# Shaping a nanobody against aspartate 1-decarboxylase

An aspartate sits on a loop just beyond a short helix of bacterial aspartate 1-decarboxylase, placing a negative charge beside the helix's nonpolar side chains. This loop and helix, together with a strand and tail at the C-terminus, form most of the site that the nanobody faces.

Target sequence: MQRIICKSKLHGLHVTGKNLEYEGSITIDEDLLLASDILPNEMVQVINLNSGVRFETYIIKGERGSGVVYLNGGAARLGEVGDELIVMSSALMDTVDARNYTTRKIIVGPDNRVRE

Starting nanobody: EVQLLESGGGEVQPGGSLRLSCAASGFTFRDGINSWYRQAPGKQREWVSTISFSDRITYAESVKGRFTISRDNAKNTLYLQMSSLRAEDTAVYYCAKIGAEPRNGDGDYTLRRYWGQGTLVTVKP

Here is the predicted structure of the unmutated complex.
């Protein structure tokens, strides 16, 4: 039996920009993607803590170390600069593997950047 | 105490090879994002290669096909195998790690970047 498991969660992200001319997506700093095991083009669930809106979209890789979090295309209508987001990724796992898996929960530092 | 210590730098002829090592203490390479960066004289530090905790490997375009990143979890060591070296590869090479560190024991993690002191690679003209 396979289960849909929350693979990772990025907490504390703040929207840094919006780009209405792109396809609906979310751009996130590559350091954060690697830390949370999220691939470019991976489908993720996004929760806007300011509005309560919840949506799904795919990942575009952002500049490493920039702290970029952009809402693109249709997703740009679902938040404003400064809004706080949670981003969640999922995986399919057999029950045996799922019992031993712990969700990777990452809380981001100030300005969406890794602490030095 | 978290420490990263690079070794294996030196002088080499164009077309030559070197293997850089980075030993870690205070944490393991298994649980983080492990990278090599380099800084040529008068230039900004630039990213070279990364291997993530899930074994995803990426390279800067300028080194793709010539450099190979790897890690040995048993020895807690990160490697950069450099081949077909060119004069523009001359730089101080830094090991870097983004570690996921527990916050208050709640199963939540924060991220912190650590740097080594660097090892010099010189490719002769």
């Amino acid at each position: 039996m396979q289960r849909i498991i929350c693979k990772s969660k990025l907490h504390g992200l703040h929207v840094t920009g919006k780009n209405l001319e792109y396809e609906g997506s979310i751009t996130i700093d590559e350091d954060l993607l690697l830390a949370s095991d999220i691939l470019p083009n991976e489908m993720v669930q996004v929760i806007n803590l300011n509005s309560g809106v919840r949506f799904e979209t795919y990942i575009i890789k952002g500049e490493r170390g920039s702290g970029v979090v952009y809402l693109n295309g249709g997703a740009a209508r679902l938040g404003e600069v400064g809004d706080e987001l949670i981003v969640m990724s999922s995986a399919l796992m057999d029950t045996v593997d799922a019992r031993n898996y712990t969700t990777r929960k990452i809380i981001v530092g100030p300005d969406n950047r890794v602490r030095e | 105490e978290v420490q990263l210590l690079e070794s294996g730098g030196g002088e080499v002829q164009p077309g030559g090879s070197l293997r850089l090592s980075c030993a870690a203490s205070g944490f393991t390479f298994r649980d983080g994002i492990n990278s090599w960066y380099r800084q040529a004289p008068g230039k900004q530090r630039e990213w070279v290669s990364t291997i993530s905790f899930s074994d995803r490997i990426t390279y800067a375009e300028s080194v793709k096909g010539r450099f190979t990143i790897s890690r040995d979890n048993a020895k807690n060591t990160l490697y950069l195998q450099m081949s077909s070296l060119r004069a523009e590869d001359t730089a101080v090479y830094y090991c870097a790690k983004i570690g996921a560190e527990p916050r208050n024991g709640d199963g939540d993690y924060t991220l912190r970047r650590y740097w080594g002191q660097g090892t010099l690679v010189t490719v002769k003209p």

All structures and binding outcomes here are computed predictions, with no affinity measurements behind them. Residues are numbered sequentially along each chain, not by an antibody scheme, and each design is compared with the baseline, the best design so far.

At the start, the binder's CDR1 rests on the helix at target L34 and A35, while CDR2 meets the loop aspartate, D37. CDR3 forms backbone hydrogen bonds with target K105, I107 and R115. From the binder's framework, W47 lies against target R64 and W115 hydrogen-bonds to target E116.

## CDR2 and the loop aspartate

The prediction for S54->V is a probable gain in affinity. In CDR2, serine hydrogen-bonds to target D37, whereas valine simply packs against it. A hydrogen bond that competes with water can be worth little, so the added packing may outweigh its loss. V54 joins the baseline.

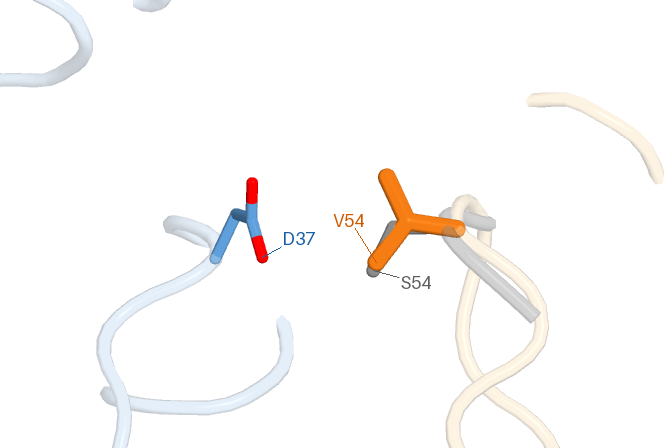
S54->V beside target D37, with the old side chain in gray, the new one in orange and target residues in blue. Only one of the repeated predictions is pictured each time, with dashes for its possible hydrogen bonds; a bond that most other predictions lack is treated as absent in the text.

With F53->M, predicted binding deteriorates sharply. The CDR2 phenylalanine lies against target A35, D37 and R104. Methionine keeps A35 and R104, but both it and neighboring V54 lose D37. A flexible chain may fill this space less well than a rigid ring, and F53 stays.

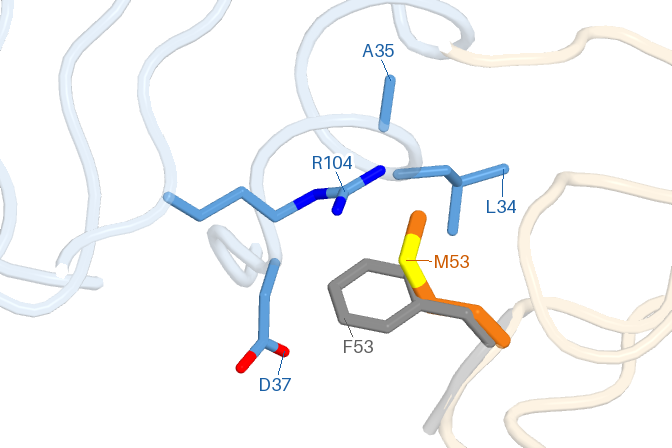
F53->M with target L34, A35, D37 and R104.

## CDR3 along the strand and tail

The R112->D variant is expected to lose affinity. Binder R112 rests against target R115 despite their like charges, and aspartate keeps that contact while removing the repulsion. The contacts do not explain the loss, and the mutation is dropped.

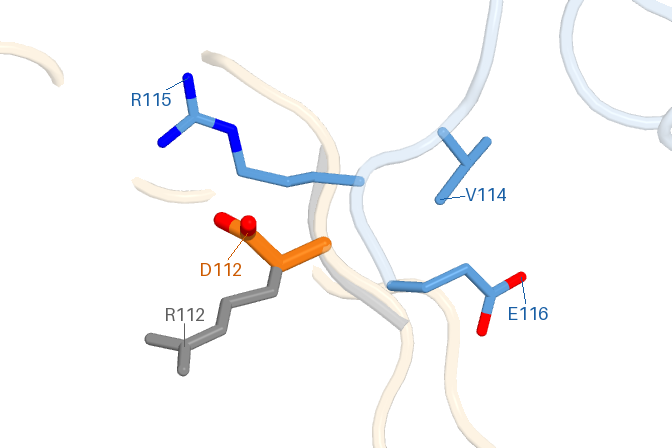
R112->D with target V114, R115 and E116.

Modelled binding for D108->W seems stronger than for the baseline. The CDR3 aspartate touches target K105 and I107; tryptophan keeps these and extends to K9, H11 and I106. Its broad ring plausibly suits a surface built from isoleucines, a histidine and the hydrocarbon stems of lysines. W108 is carried forward.

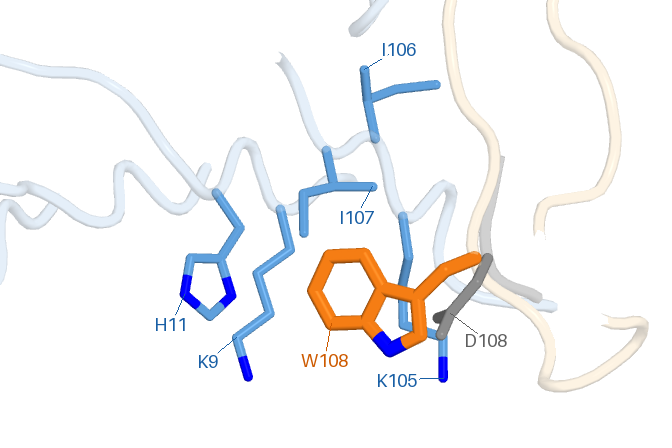
D108->W with target K9, H11, K105, I106 and I107.

For F29->L + A100->F, the computed result is a probable gain in affinity. Position 29 in CDR1 has no lasting contact with the target as either residue. In CDR3, A100 only grazes target R104 and I106, while phenylalanine settles against A35 and R104, though binder W108 loses target K9. Filling space between helix and strand is a reasonable explanation, but neither mutation is tested alone. Both enter the baseline.

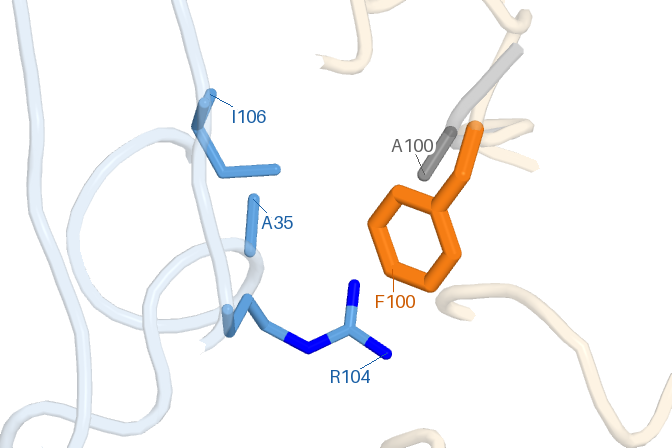
A100->F with target A35, R104 and I106.

With R103->W, predicted binding stays about the same. The CDR3 arginine hardly reaches target I107, and tryptophan packs against it just as binder W108 loses that contact. Elsewhere, binder F100 gains target I106, binder E101 forms a salt bridge with target R115, and binder D106 makes a backbone hydrogen bond to target K105. The new contacts bring no net benefit, so R103 remains.

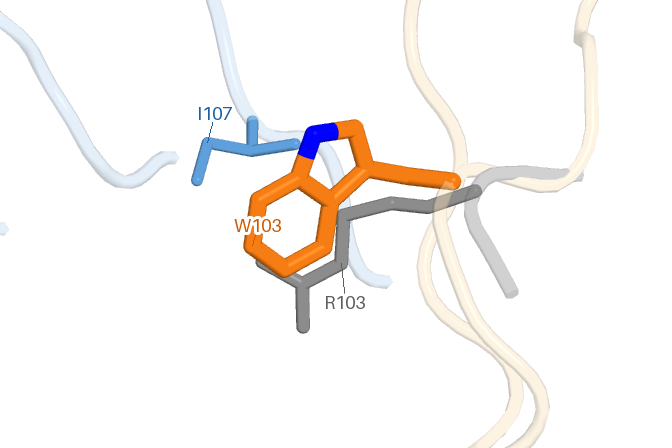
R103->W with target I107.

The R103->V + G107->P variant is predicted to lose affinity and is set aside. Valine gives up the arginine's faint contact with target I107, while proline, like glycine, only brushes target K105. Such small changes explain little. Proline may restrict the CDR3 backbone unfavorably, but its effect cannot be separated from that of valine.

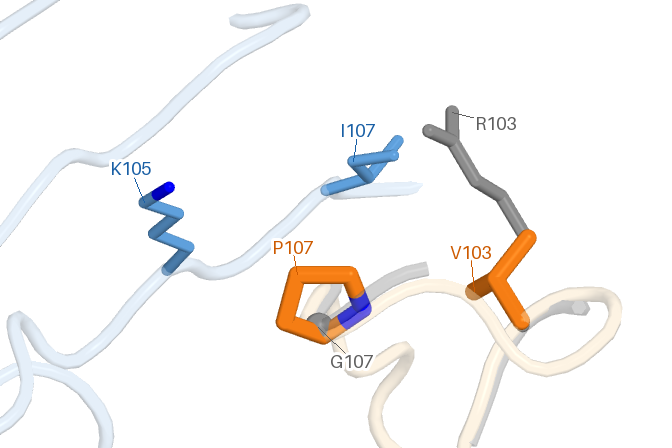
R103->V + G107->P with target K105 and I107.

Computed binding strength for T110->R seems level with the baseline. Both threonine and arginine merely skim target I107, suggesting that this CDR3 side chain contributes little to the interface. T110 is kept.

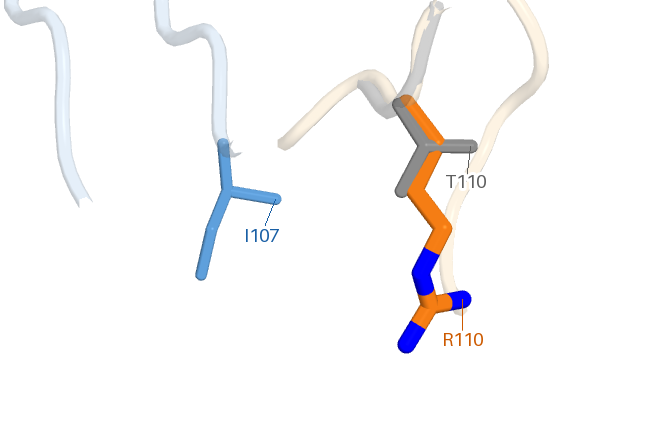
T110->R with target I107.

## CDR2 between helix and strand

The prediction for F53->L is probably no real difference. Leucine holds target A35 and R104, but it and binder V54 lose target D37. Binder F100 shifts from target R104 to I106, binder E101 pairs with target R115, and binder W108 regains target K9. Methionine gave up the same D37 contacts in an earlier baseline and fared far worse, so their loss alone cannot explain that result. The baseline is unchanged.

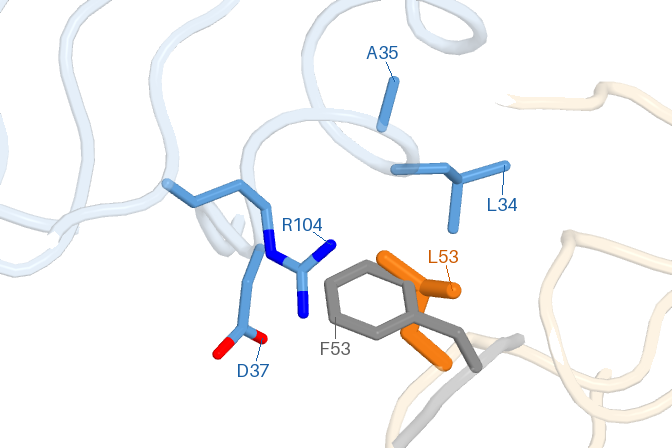
F53->L with target L34, A35, D37 and R104.

With F53->W, modelled binding persists essentially unchanged. Tryptophan still packs against target D37 and R104, and replaces packing on A35 with hydrogen bonding to the backbone of L34 and A35. Binder D31 gains a salt bridge with target R104, while binder F100 and W108 add target I106 and K9, respectively. There appears to be room for a larger ring but no reward for it, and F53 stays.

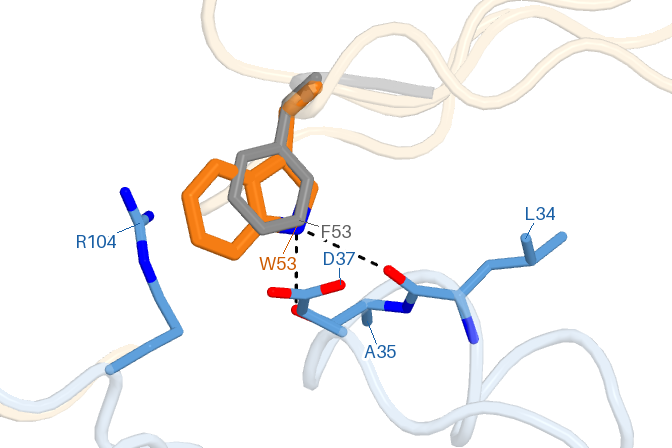
F53->W with target L34, A35, D37 and R104.

## The backbone-paired stretch of CDR3

The Y109->I + L111->D variant is expected to lose a great deal of affinity. Binder Y109 pairs its backbone with target K105 and I107, while L111 pairs with target R115 and nestles among A35, I106 and V114. These hydrogen bonds disappear: isoleucine only packs against I107, and aspartate scarcely meets V114 and R115.

Binder W108 also loses target H11 and K105, and F100 trades target R104 for I106. New contacts from binder R56 and R103 to target I38 and I107, respectively, do not compensate. Placing a charge in a nonpolar hollow is a likely cost, although either mutation could disturb the pairing. Neither is kept.

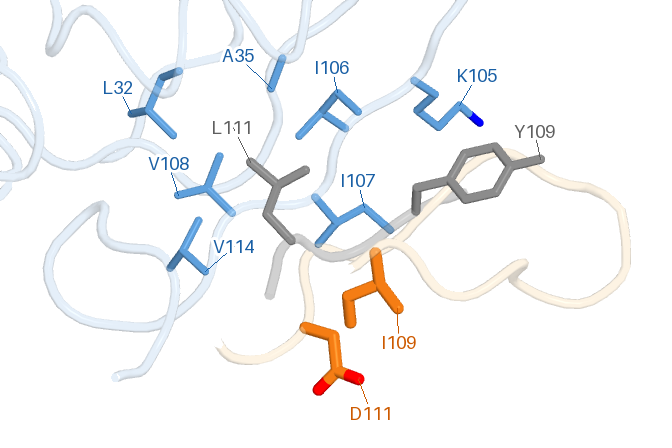
Y109->I + L111->D with target A35, K105, I106, I107 and V114 among the surrounding residues.

Predicted binding for R112->D, now made on the baseline carrying L29, F100 and W108, seems level with that baseline. Aspartate removes the repulsion with target R115 but also the packing, leaving only glancing contact with V114 and R115. Reversing the charge helps in neither background, and R112 remains.

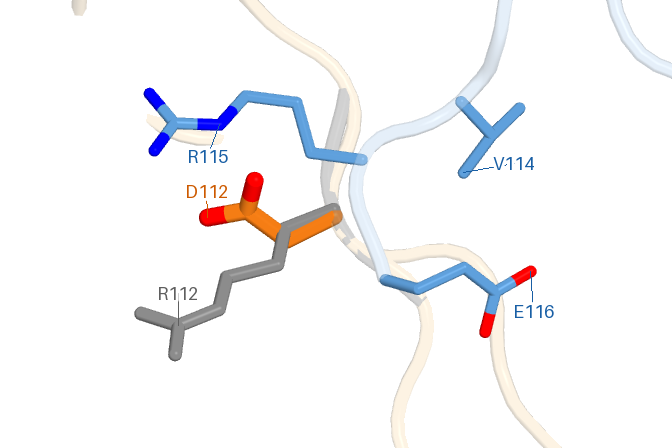
R112->D with target V114, R115 and E116.

## Around the helix and its adjoining loop

For F53->Y + R56->E, the computed result is probably no real difference. Tyrosine reproduces phenylalanine's contacts with target A35, D37 and R104. Also in CDR2, glutamate keeps arginine's packing on target L39 but loses the salt bridge that R56 makes with D37 in this baseline. Binder F100 gains target I106. The bridge seems dispensable, unless the other changes offset its loss. The pair is not adopted.

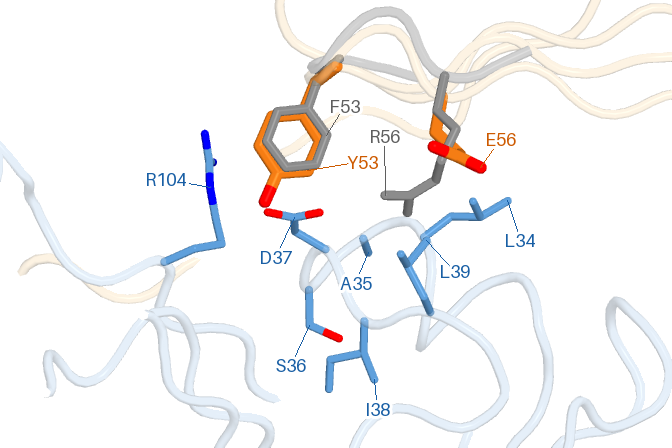
F53->Y + R56->E with target L34 through L39 and R104.

With S52->W, predicted binding deteriorates severely. The small CDR2 serine only grazes target L34, whereas tryptophan presses against L34 and D37. Meanwhile binder F53 loses target A35, V54 loses target D37, and F100 moves from target R104 to I106. The bulky ring probably makes its own contacts by displacing its neighbors, so S52 stays.

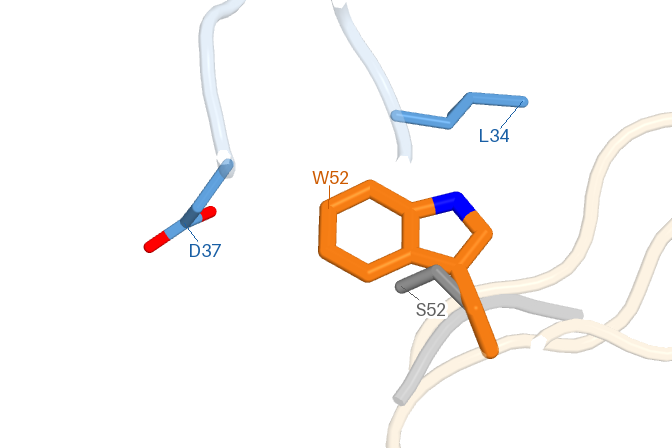
S52->W with target L34 and D37.

The I33->V + F100->M variant is expected to keep the affinity of the baseline. In CDR1, the shorter valine retains target L34 but loses A35. In CDR3, methionine retains target R104 and exchanges A35 for I106. Binder D31 adds a backbone hydrogen bond to target R104, and binder W108 reaches target K9. These nonpolar replacements seem tolerated together, but are not carried forward.

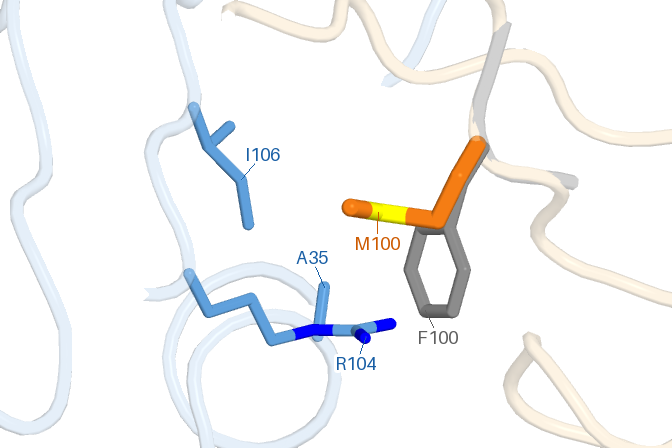
F100->M with target A35, R104 and I106.

Modelled binding for I98->R seems far weaker than for the baseline. The CDR3 isoleucine fits against target D31 and V114. With arginine, the complex cannot be placed reliably, so there are no new contacts to interpret. The space may need a compact nonpolar side chain despite the nearby acid, and I98 is retained.

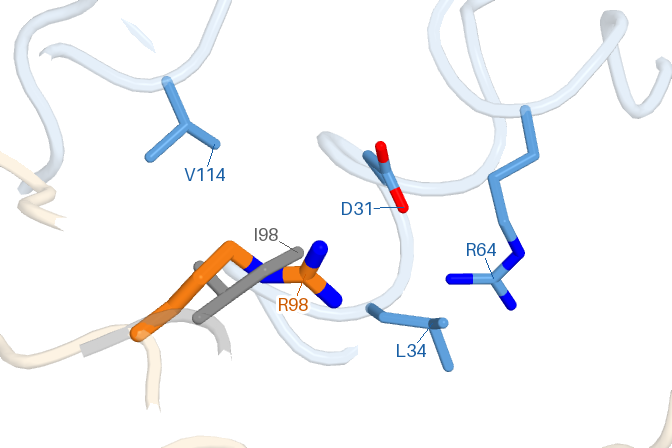
I98->R with target D31, L34, R64 and V114.

## The flanks of the site

The prediction for T50->Q + W108->K is a large loss in affinity. In CDR2, threonine lightly touches target L34 and R64, and glutamine packs against L34. In CDR3, lysine keeps only target I107, giving up the tryptophan's H11, K105 and I106. Binder F100 gains target I106 and binder E101 bridges to target R115, without rescuing the design. Losing the ring and adding a positive charge near target lysines is a plausible cause, though Q50 may share the blame. Both mutations are discarded.

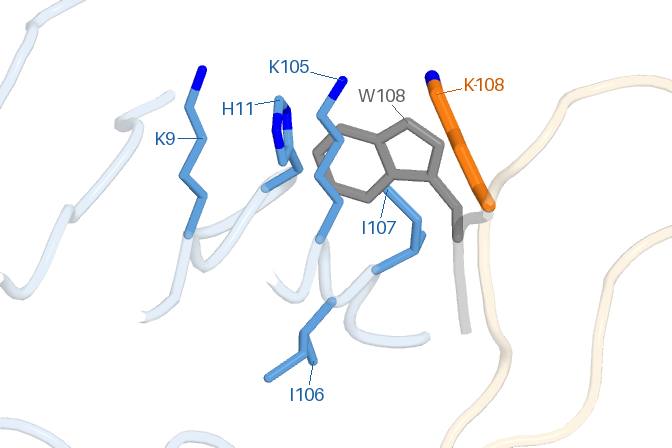
W108->K with target K9, H11, K105, I106 and I107.

With I33->F + R113->N, computed binding deteriorates greatly. The CDR1 phenylalanine keeps target L34 and A35 and adds target D31. In CDR3, asparagine preserves packing on target V114 and E116 and the backbone bond to R115, but replaces arginine's salt bridges to target D31 and E116 with a hydrogen bond to E116. Binder S35 and T50 gain hydrogen bonds to target R64. Lost charge pairing, crowding at the helix or both may be responsible, and the baseline stands.

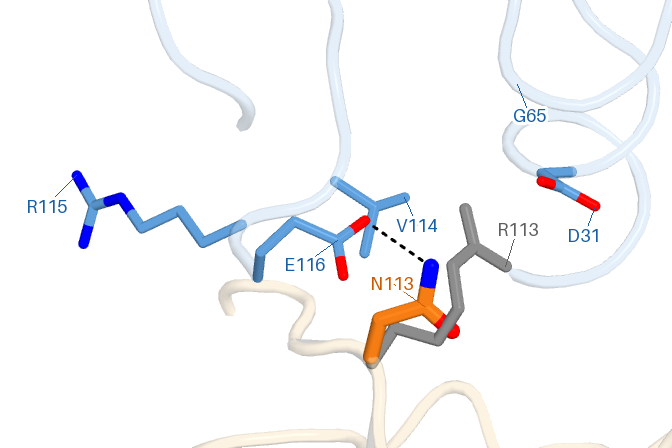
R113->N with target D31, G65, V114, R115 and E116.

## The whole interface

The best design carries F29->L + S54->V + A100->F + D108->W. It is predicted to bind far better than the starting nanobody, and its interface is modelled with confidence.

Final sequence: EVQLLESGGGEVQPGGSLRLSCAASGFTLRDGINSWYRQAPGKQREWVSTISFVDRITYAESVKGRFTISRDNAKNTLYLQMSSLRAEDTAVYYCAKIGFEPRNGDGWYTLRRYWGQGTLVTVKP

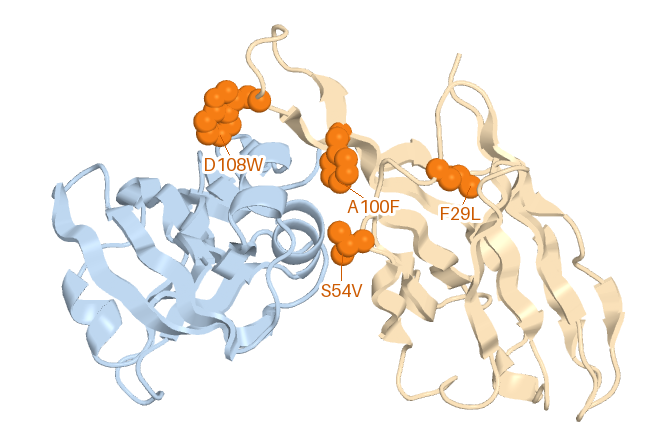
The final complex, with the target in pale blue, the binder in pale orange and the side chains that differ from the start as orange spheres.

The predictions favor a binder whose CDR3 pairs its backbone with the target's strand and tail through Y109, L111 and R113, with nonpolar packing around that pairing. Tryptophan at binder position 108 covers target H11 and K105 through I107, while binder I98 and L111 meet target V114. Binder F100, introduced together with L29, lies between helix and strand, and binder R113 supplies a positive charge for target D31 and E116.

Near the helix and target D37, the predictions favor an aliphatic residue at binder position 33, a small one at 52 and valine over serine at 54. Position 53 accepts an aromatic ring or leucine. The changes tried at binder positions 103, 110 and 112 offer no predicted gain.

The predictions argue against methionine at binder position 53, bulk at 52 and arginine at 98. On the less direct evidence of paired mutations, they also disfavor proline at 107, lysine at 108, an acid at 111 and the loss of arginine at 113.